The binder covered a largely helical surface of a LAGLIDADG homing endonuclease domain-containing protein from Bacteroidota, where aromatic and aliphatic side chains lay among polar and charged ones. All structures and binding changes described here were computed for each variant, and none was measured.

Target sequence: MVAYRWPNCLLAVSKTCDTHFMQPLHISCYHPDSTVTHPFVFYILAKGENPGKPGFNPWTKSFQCIAPNKEMFDFYFWLCFGLFEAGKFISYHRGSVIQFVNLRDLREVLKQFAPHVYHHYQQYRQIVDDLSKLEKRNVTMAEQIVSTKHLQQQLINDVVVKKPNCS

Starting binder sequence: MSEEQEELLKKVMRALLIIFIAFFANGGPSEEKYEKMNKLMQKARQEFKKSNSKDDLIKIFKKFKKEFKKILQ

Modelled complex:
């Protein structure tokens, strides 16, 4: 039976020059009554207009994602951001009126995509490091500059979302 | 750097990340296509970071948008 476990536990990584390997992200339903403080935590919306969207605010309808260190926090947060923006959660949306994603679906999306992105970690981390530095300031401000949003959406539509039909 | 330029830089770097994930998340293409994409991604990243203005960023972004589309075809 091959690698039925979370793959980061089976990775053989050189420790002499580089100590990073894909450690697991701990994901659970967010419970507002919990008083536990975690230094590397983010949240993923479970329900509403944008199920699967990551953020830093603990929403009542969200999953709590706990990373073991800063490096894995940056890896997983931006991976979830990219997967959400690339529409990878759309096929897992449930409900006809109010959309949602359950915990199993979130884990399945990460299981499907995280190892492939991690295989290219050196190149990925350069982009992530730049973003993390840029995003430290005013990350919680939700204001969107309309013109820049349009340019981002055009790239996503032209490059990432390849739909042949117009329906 | 101006506030407007910084906000645009954030958005183009987010777009670069999204392209990376979209390209590599499904196991990657041929080795040649992988190398081309990595080189283009690094070149775009460096040019965005070295930009002098919002208008410069827009020009750089439009240039690389064309190059990314060629590779993804």
């Amino acid at each position: 039976m091959v690698a039925y476990r979370w793959p980061n536990c089976l990775l053989a990584v050189s420790k002499t020059c580089d100590t990073h390997f894909m450690q697991p992200l701990h994901i659970s339903c967010y419970h507002p009554d919990s008083t536990v403080t975690h230094p590397f935590v983010f949240y993923i919306l479970a329900k509403g207009e944008n199920p699967g969207k990551p953020g830093f605010n603990p929403w009542t309808k969200s999953f709590q994602c706990i990373a073991p260190n800063k490096e894995m926090f940056d890896f997983y947060f931006w991976l979830c951001f990219g997967l959400f923006e690339a529409g990878k959660f759309i096929s897992y949306h449930r409900g006809s009126v109010i959309q949602f994603v359950n915990l199993r679906d979130l884990r399945e999306v990460l299981k499907q995509f995280a190892p492939h992105v991690y295989h290219h970690y050196q190149q990925y981390r350069q982009i992530v490091d730049d973003l993390s530095k840029l995003e430290k300031r005013n990350v919680t401000m939700a204001e969107q500059i309309v013109s820049t949003k349009h340019l981002q959406q055009q790239l996503i539509n032209d490059v990432v979302v390849k739909k042949p039909n117009c329906s | 750097m101006s506030e407007e330029q910084e906000e645009l830089l954030k958005k183009v770097m987010r777009a670069l990340l999204i392209i990376f994930i979209a390209f590599f998340a499904n196991g990657g293409p041929s080795e040649e296509k992988y190398e081309k994409m990595n080189k283009l991604m690094q070149k775009a990243r460096q040019e965005f970071k070295k930009s002098n203005s919002k208008d410069d960023l827009i020009k750089i972004f439009k240039k690389f948008k064309k190059e990314f589309k060629k590779i993804l075809q």

The 73-residue binder laid its first helix along target residues including Trp78, Phe81, Tyr124, Ile127 and Leu131, while its second helix met His120, Gln123, Gln126 and Asp130. Below, positions up to 73 belong to the binder and higher ones to the target. Each trial modified the parent sequence, meaning the best design at that point.

In the first trial, p.Phe20Trp, p.Asn26Ser and p.Asn38Gln left a much weaker predicted binder. Trp20 retained the phenylalanine's packing on target His120, Gln123, Tyr124 and Ile127 and also reached Val117. Ser26 lost a faint loop contact with Lys88 and Phe113, and Gln38 only grazed Gln123, against which the asparagine had packed. New contacts formed elsewhere, so these small losses did not readily explain the decline.

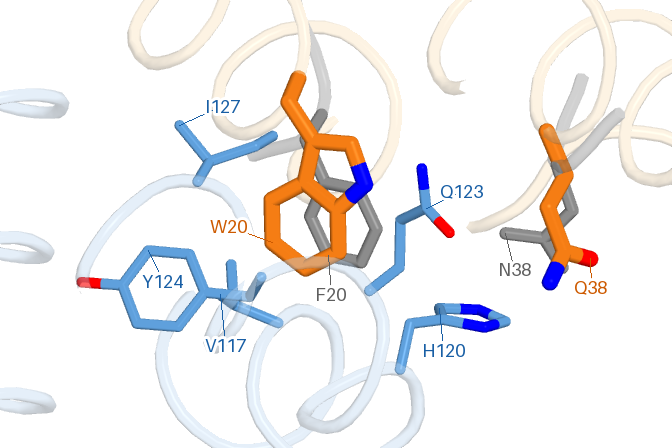
Binder mutations p.Phe20Trp and p.Asn38Gln near target His120, Gln123 and Tyr124, with old side chains in gray, new ones in orange and target residues in blue. Here and below, any dashes link polar atoms that lie close in one sampled model; the text follows the consensus of the predictions, so the two can differ.

After p.Lys11Trp and p.Lys65Asn in trial 2, the binder was expected to bind far more loosely. Neither lysine, in the first and third helices respectively, had touched the target consistently, yet the variant could not be placed with confidence. The original contacts offered no explanation.

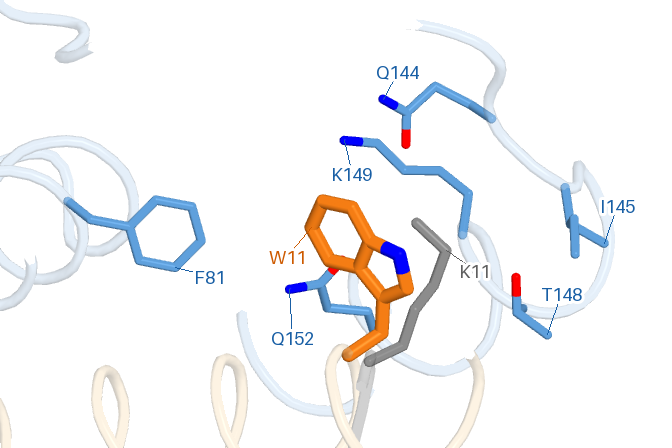
Mutation p.Lys11Trp, overlaid on the parent pose, near target Phe81, Thr148 and Gln152.

With p.Tyr34Leu and p.Arg45Gly in trial 3, predicted binding was far worse than that of the parent sequence. In the second helix, Tyr34 had rested on target His120, while Arg45 had packed on Ile127, hydrogen-bonded to the Gln126 backbone and formed a salt bridge with Asp130. No reliable complex emerged. Glycine could replace none of the arginine's side-chain interactions, a plausible but unisolated cause.

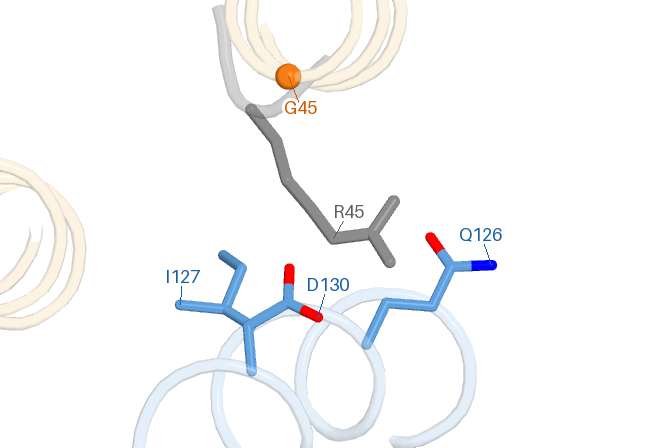
Mutation p.Arg45Gly, overlaid on the parent pose, beside target Gln126, Ile127 and Asp130.

Modelled engagement of the target by the p.Met13Phe and p.Phe20Tyr variant waned sharply in trial 4. Phe13 kept the methionine's contacts with target Asp130, Leu131 and Leu134, but Tyr20 no longer reached His120. Packing of binder Leu16 on Ile127 and Lys49 on Asp130 also disappeared, suggesting that the bulkier pair disturbed the seating of the helices.

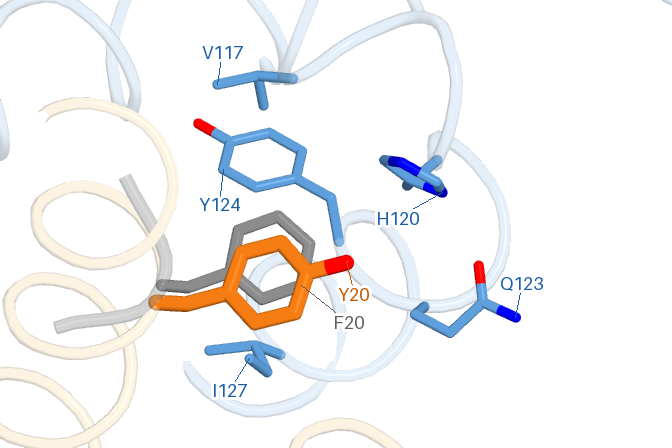
Mutation p.Phe20Tyr among target Val117, His120, Gln123, Tyr124 and Ile127.

Introducing p.Leu17Tyr, p.Asn26Tyr and p.Phe61His in trial 5 brought a steep decline in predicted binding. Leu17 had occupied the middle of the first helix's binding face, against target Trp78, Phe81, Tyr124, Ile127 and Leu131, and the variant's position was uncertain. Tyrosine may have fitted that hydrophobic site poorly, although the changes in the loop and at Phe61, away from the interface, could also have contributed.

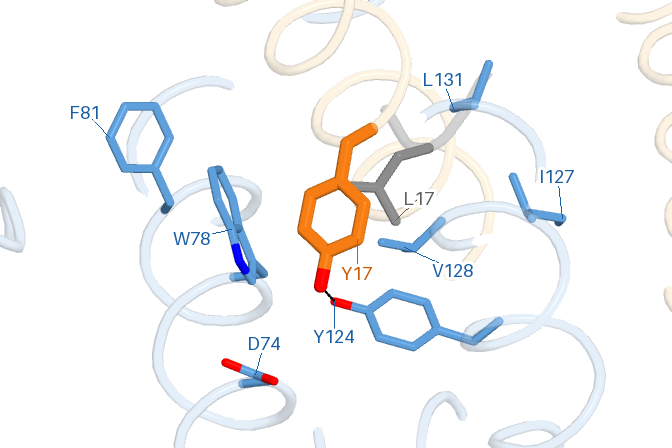
Mutation p.Leu17Tyr among target Trp78, Phe81, Tyr124, Ile127 and Leu131.

After p.Glu7Met, p.Lys11Glu and p.Arg14Tyr in trial 6, the computed affinity for the target was much lower. Met7 newly packed on target Asn138, Met141 and Gln144, and Glu11 on Thr148. Tyr14 kept the arginine's contact with Phe81 and added Trp78 and Leu131, but exchanged a salt bridge to Glu135 for a hydrogen bond, while binder Leu16 lost Ile127. The added packing may not have compensated for the missing charge pair.

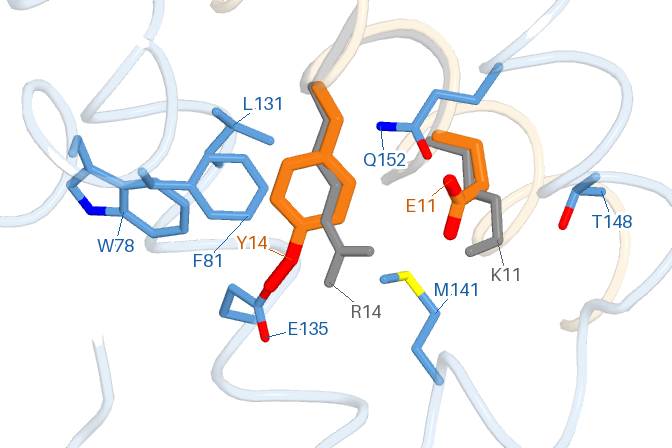
Mutations p.Arg14Tyr and p.Lys11Glu near target Trp78, Phe81, Glu135 and Thr148.

In trial 7, p.Phe24Gln, p.Asn26Thr and p.Phe61Leu left a binder predicted to be far weaker. Phe24, near the end of the first helix, had packed on target His120, whereas Asn26 had only brushed the target. With no dependable structure for the complex, loss of the aromatic contact could not be separated from effects on the binder's own fold.

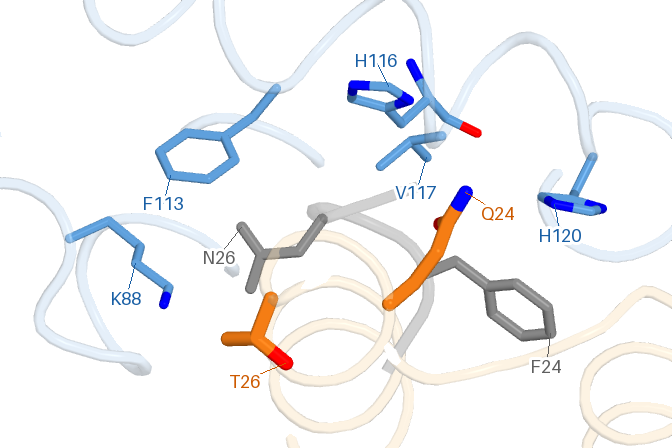
Mutations p.Phe24Gln and p.Asn26Thr, overlaid on the parent pose, near target Lys88, Phe113 and His120.

After p.Leu17Trp and p.Ala25Trp in trial 8, the binder was predicted to hold the target much less tightly. Both positions had faced the target, Leu17 at the hydrophobic cluster around Trp78 and Ala25 at Phe113. No convincing binding mode was found, perhaps because the large indole rings kept the helix from lying close to the surface.

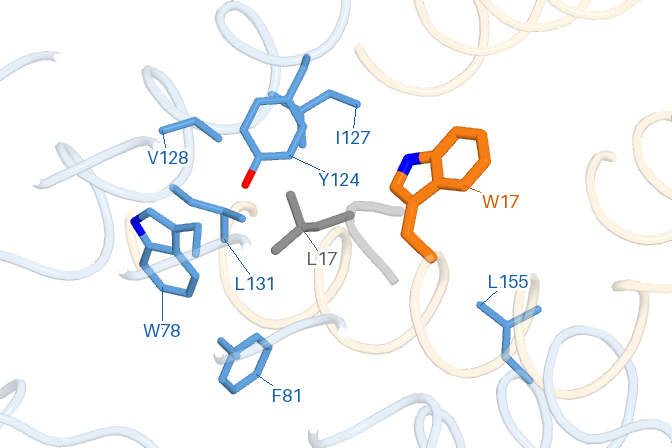
Mutation p.Leu17Trp, overlaid on the parent pose, among target Trp78, Phe81, Tyr124 and Leu131.

Expected binding after p.Leu17Gly and p.Ala25Gly in trial 9 fell far below that of the parent sequence. The variant lacked both side chains and had no well-defined placement. Ala25 had met only target Phe113, so removal of the extensively packed Leu17 seemed the likelier cause.

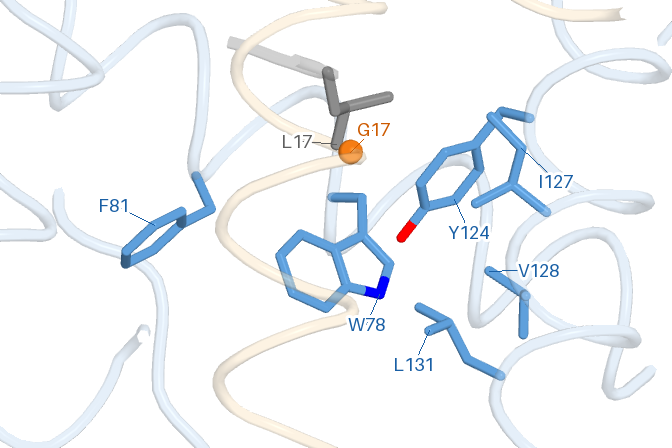
Mutation p.Leu17Gly facing target Trp78, Phe81, Tyr124, Ile127 and Leu131.

In trial 10, predicted engagement by the p.Arg14Met, p.Gln42Phe and p.Lys54Ala variant dropped markedly. Arg14 had paired with target Glu135 and Gln42 had hydrogen-bonded to Gln126, while Lys54 had made no regular contact. The complex was not reliably modelled, but neither methionine nor phenylalanine could have reproduced those polar interactions.

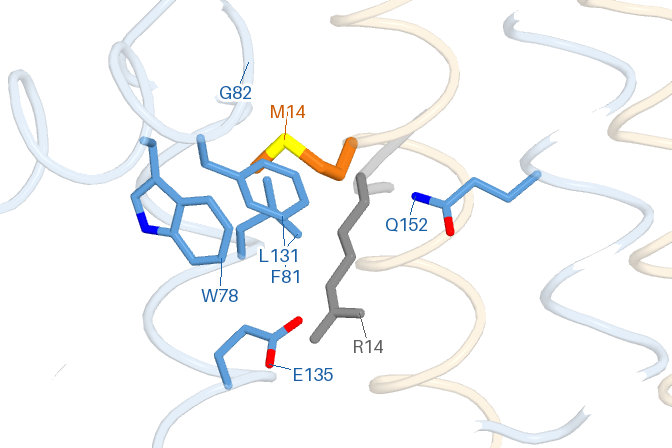
Mutation p.Arg14Met, overlaid on the parent pose, near target Phe81, Leu131 and Glu135.

Introducing p.Met13Arg, p.Leu16Phe and p.Ala25Leu in trial 11 produced a large loss of predicted binding. These first-helix positions had packed on target Asp130, Leu131 and Leu134, on Ile127, and on Phe113, respectively. The variant's pose remained unresolved. A charge beside the leucines or extra bulk at either other position could have been responsible.

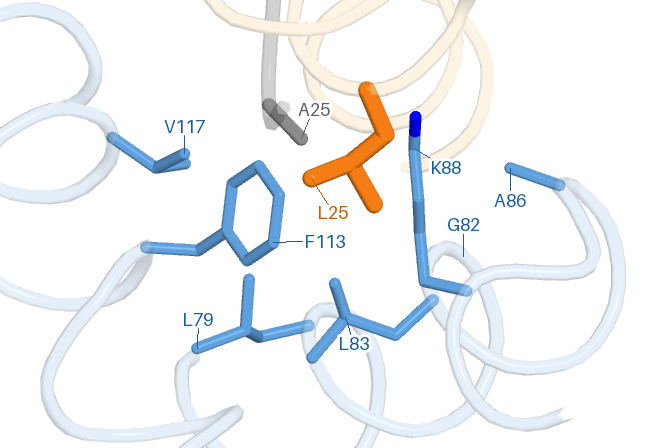
Mutation p.Ala25Leu near target Leu83, Ala86, Phe113 and Val117.

After p.Leu17Pro, p.Ile18Val and p.Pro29Ala in trial 12, the expected affinity was far lower. Ile18 had packed on target Phe81 and Glu85, loop residue Pro29 had stayed clear of the target, and no trustworthy arrangement was obtained. Proline at position 17 would both reduce the leucine's packing and remove a helical backbone hydrogen bond, making it the leading suspect.

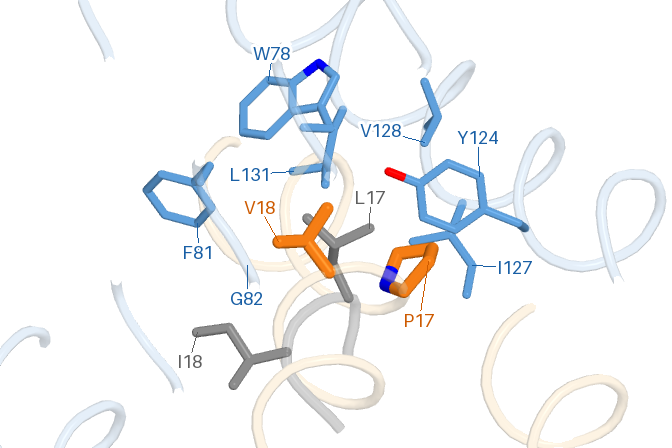
Mutations p.Leu17Pro and p.Ile18Val, overlaid on the parent pose, near target Trp78, Phe81 and Tyr124.

In trial 13, p.Leu17Phe and p.Ile21His left a substantially weaker binder by prediction. Ile21, one helical turn from Leu17, had rested on target Leu79, Gly82, Leu83 and Tyr124. The variant could not be positioned securely, suggesting that flat rings, one of them polar, suited this nonpolar surface less well than branched aliphatic chains.

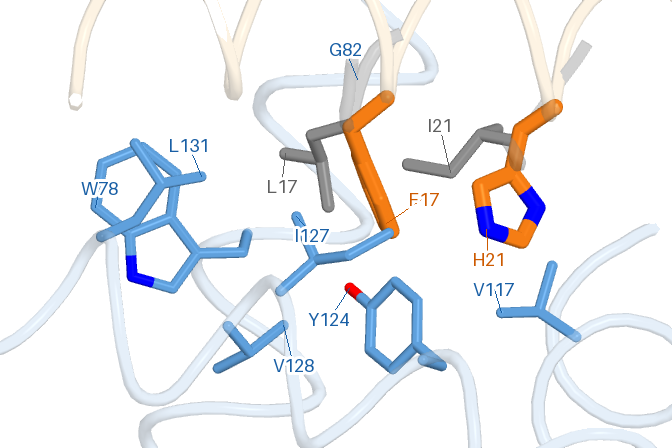
Mutations p.Leu17Phe and p.Ile21His, overlaid on the parent pose, near target Trp78, Gly82 and Tyr124.

After p.Ala25Gly and p.Tyr34His in trial 14, the binder was predicted to bind more tightly. Gly25 lightly touched target Gln112, Phe113, His116 and Val117, and His34 preserved the tyrosine's packing on His120. Binder Phe20 gained Val117, and Ile18 traded Phe81 for Ala86. The smaller residues may have let this end of the binder settle more closely, though their contributions were not separated. The tolerance of Gly25 also pointed to p.Leu17Gly as the problem in trial 9. This variant became the parent sequence.

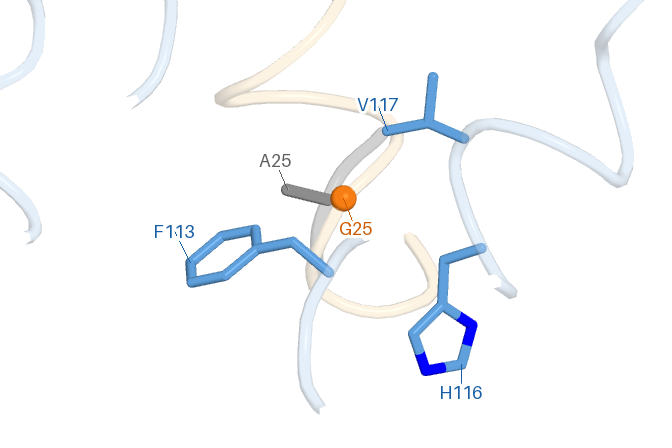
Mutation p.Ala25Gly beside target Phe113, His116 and Val117.

With p.Leu17Ile, p.Phe24Arg and p.Arg45Lys in trial 15, modelled binding was much poorer than that of the parent sequence. No clear pose was found. Isoleucine conserved the hydrophobicity used against target Trp78 and Tyr124, and lysine the charge paired with Asp130, but both differed in shape from the originals. Arg24 also replaced an aromatic contact on His120 with a charged chain, so the cause remained open.

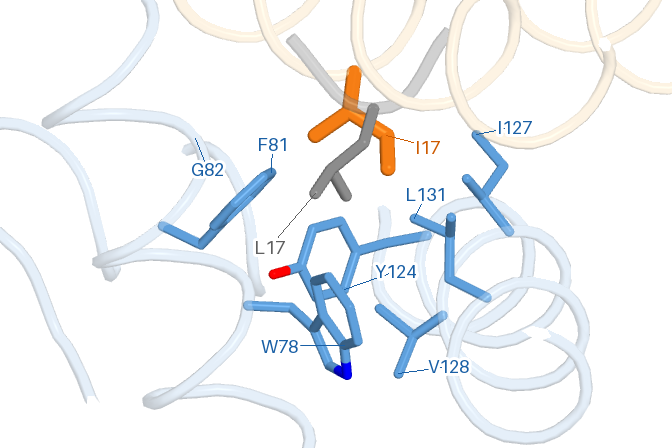
Mutation p.Leu17Ile, overlaid on the parent pose, among target Trp78, Phe81, Tyr124 and Leu131.

Predicted engagement by the p.Arg14Lys, p.Ala22Glu and p.Met41Val variant intensified in trial 16. Lys14 retained the Glu135 salt bridge and Phe81 packing and added target Leu131. Glu22 packed on Ala86 and formed a salt bridge with Lys88, where alanine had made no lasting contact. Val41 packed on Ile127, which methionine had only skimmed. The binder shifted, with Arg45 gaining a hydrogen bond to Gln126 and Phe20 losing Val117. Charge pairing and closer packing may both have helped, and all three mutations entered the parent sequence.

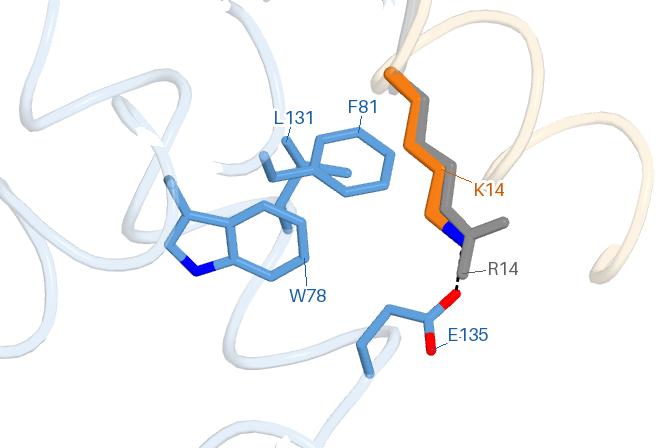
Mutation p.Arg14Lys beside target Trp78, Phe81, Leu131 and Glu135.

Introducing p.Phe24Asn and p.Gly27Ser in trial 17 gave a decline in predicted binding. Asn24 still packed on target His120 and added hydrogen bonds to it and, through the backbone, to His116, while Ser27 lost the glycine's slight contact with His116. The binder moved and gained salt bridges from Lys10 to Glu135 and Lys14 to Glu85, but Met13 left Leu131 and Leu134, and Lys14 left Phe81. The polar gains apparently did not offset the lost packing, and the parent sequence was retained.

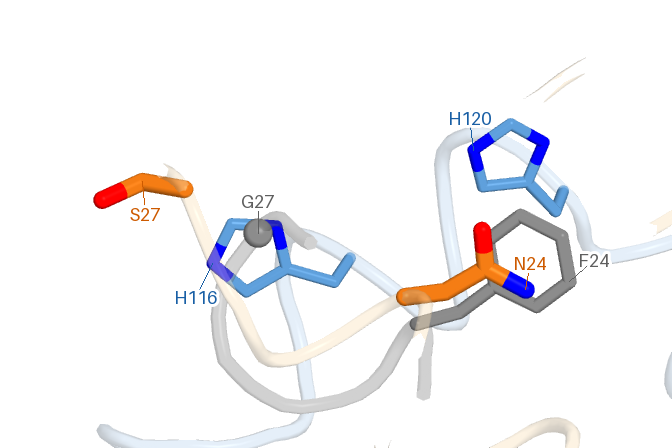
Mutations p.Phe24Asn and p.Gly27Ser near target His116 and His120.

After p.Lys10Tyr, p.His34Asn and p.Asn38Leu in trial 18, the computed affinity was about the same. Tyr10 extended the lysine's contact with target Leu134 to Trp78, Leu131 and Asn138 and hydrogen-bonded to Glu135. Asn34 lost His120, which Leu38 picked up while giving up the asparagine's backbone hydrogen bond with Gln123. Binder Lys14 lost its salt bridge and Met13 lost Leu134. Gains and losses seemed to cancel, and the mutations were not kept.

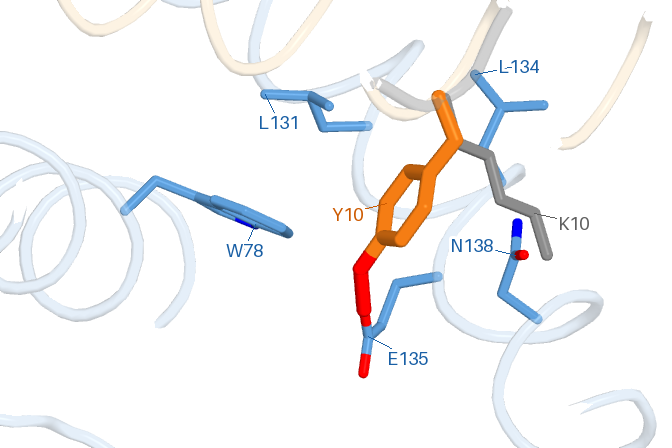
Mutation p.Lys10Tyr, with the parent binder overlaid on the variant's pose, near target Trp78, Leu134 and Glu135.

The best design came from trial 16 and carried p.Arg14Lys, p.Ala22Glu, p.Ala25Gly, p.Tyr34His and p.Met41Val. Its interface was modelled with confidence, and it was predicted to bind far better than the starting binder.

Final binder sequence: MSEEQEELLKKVMKALLIIFIEFFGNGGPSEEKHEKMNKLVQKARQEFKKSNSKDDLIKIFKKFKKEFKKILQ

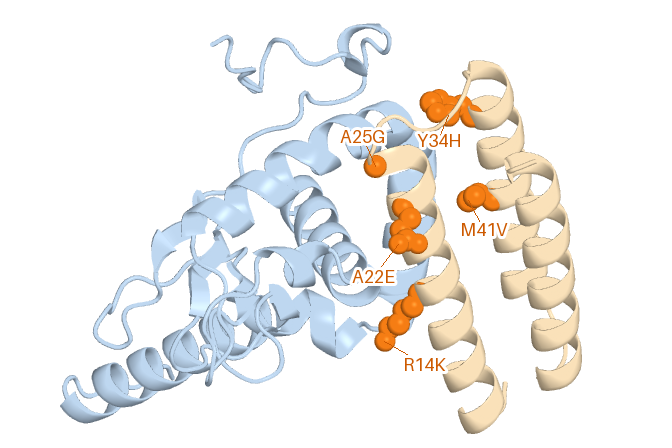
The final complex, with the target in pale blue, the binder in pale orange and side chains that differ from the start as orange spheres.

Every trial combined mutations, so preferences at single positions remained inferences. The predictions favored a hydrophobic first-helix face, with binder Leu17 against target Trp78, Tyr124, Ile127 and Leu131, and Ile21 against Leu79, Gly82 and Leu83. Met13 by Leu131 and Leu134, Leu16 on Ile127, and Phe20 and Phe24 by His120 extended that face. Around it they favored complementary charges, namely Lys14 for Glu135, Glu22 for Lys88, and Arg45 and Lys49 for Asp130. Glycine at 25, histidine at 34 and valine at 41, each smaller than the original, accompanied the predicted gains.

The predictions argued against replacing Leu17, enlarging positions 20 or 25, making position 24 polar, or removing the positive charge at 14 or 45. Additional contacts were not sufficient for a predicted gain, particularly when they displaced existing hydrophobic packing or a salt bridge.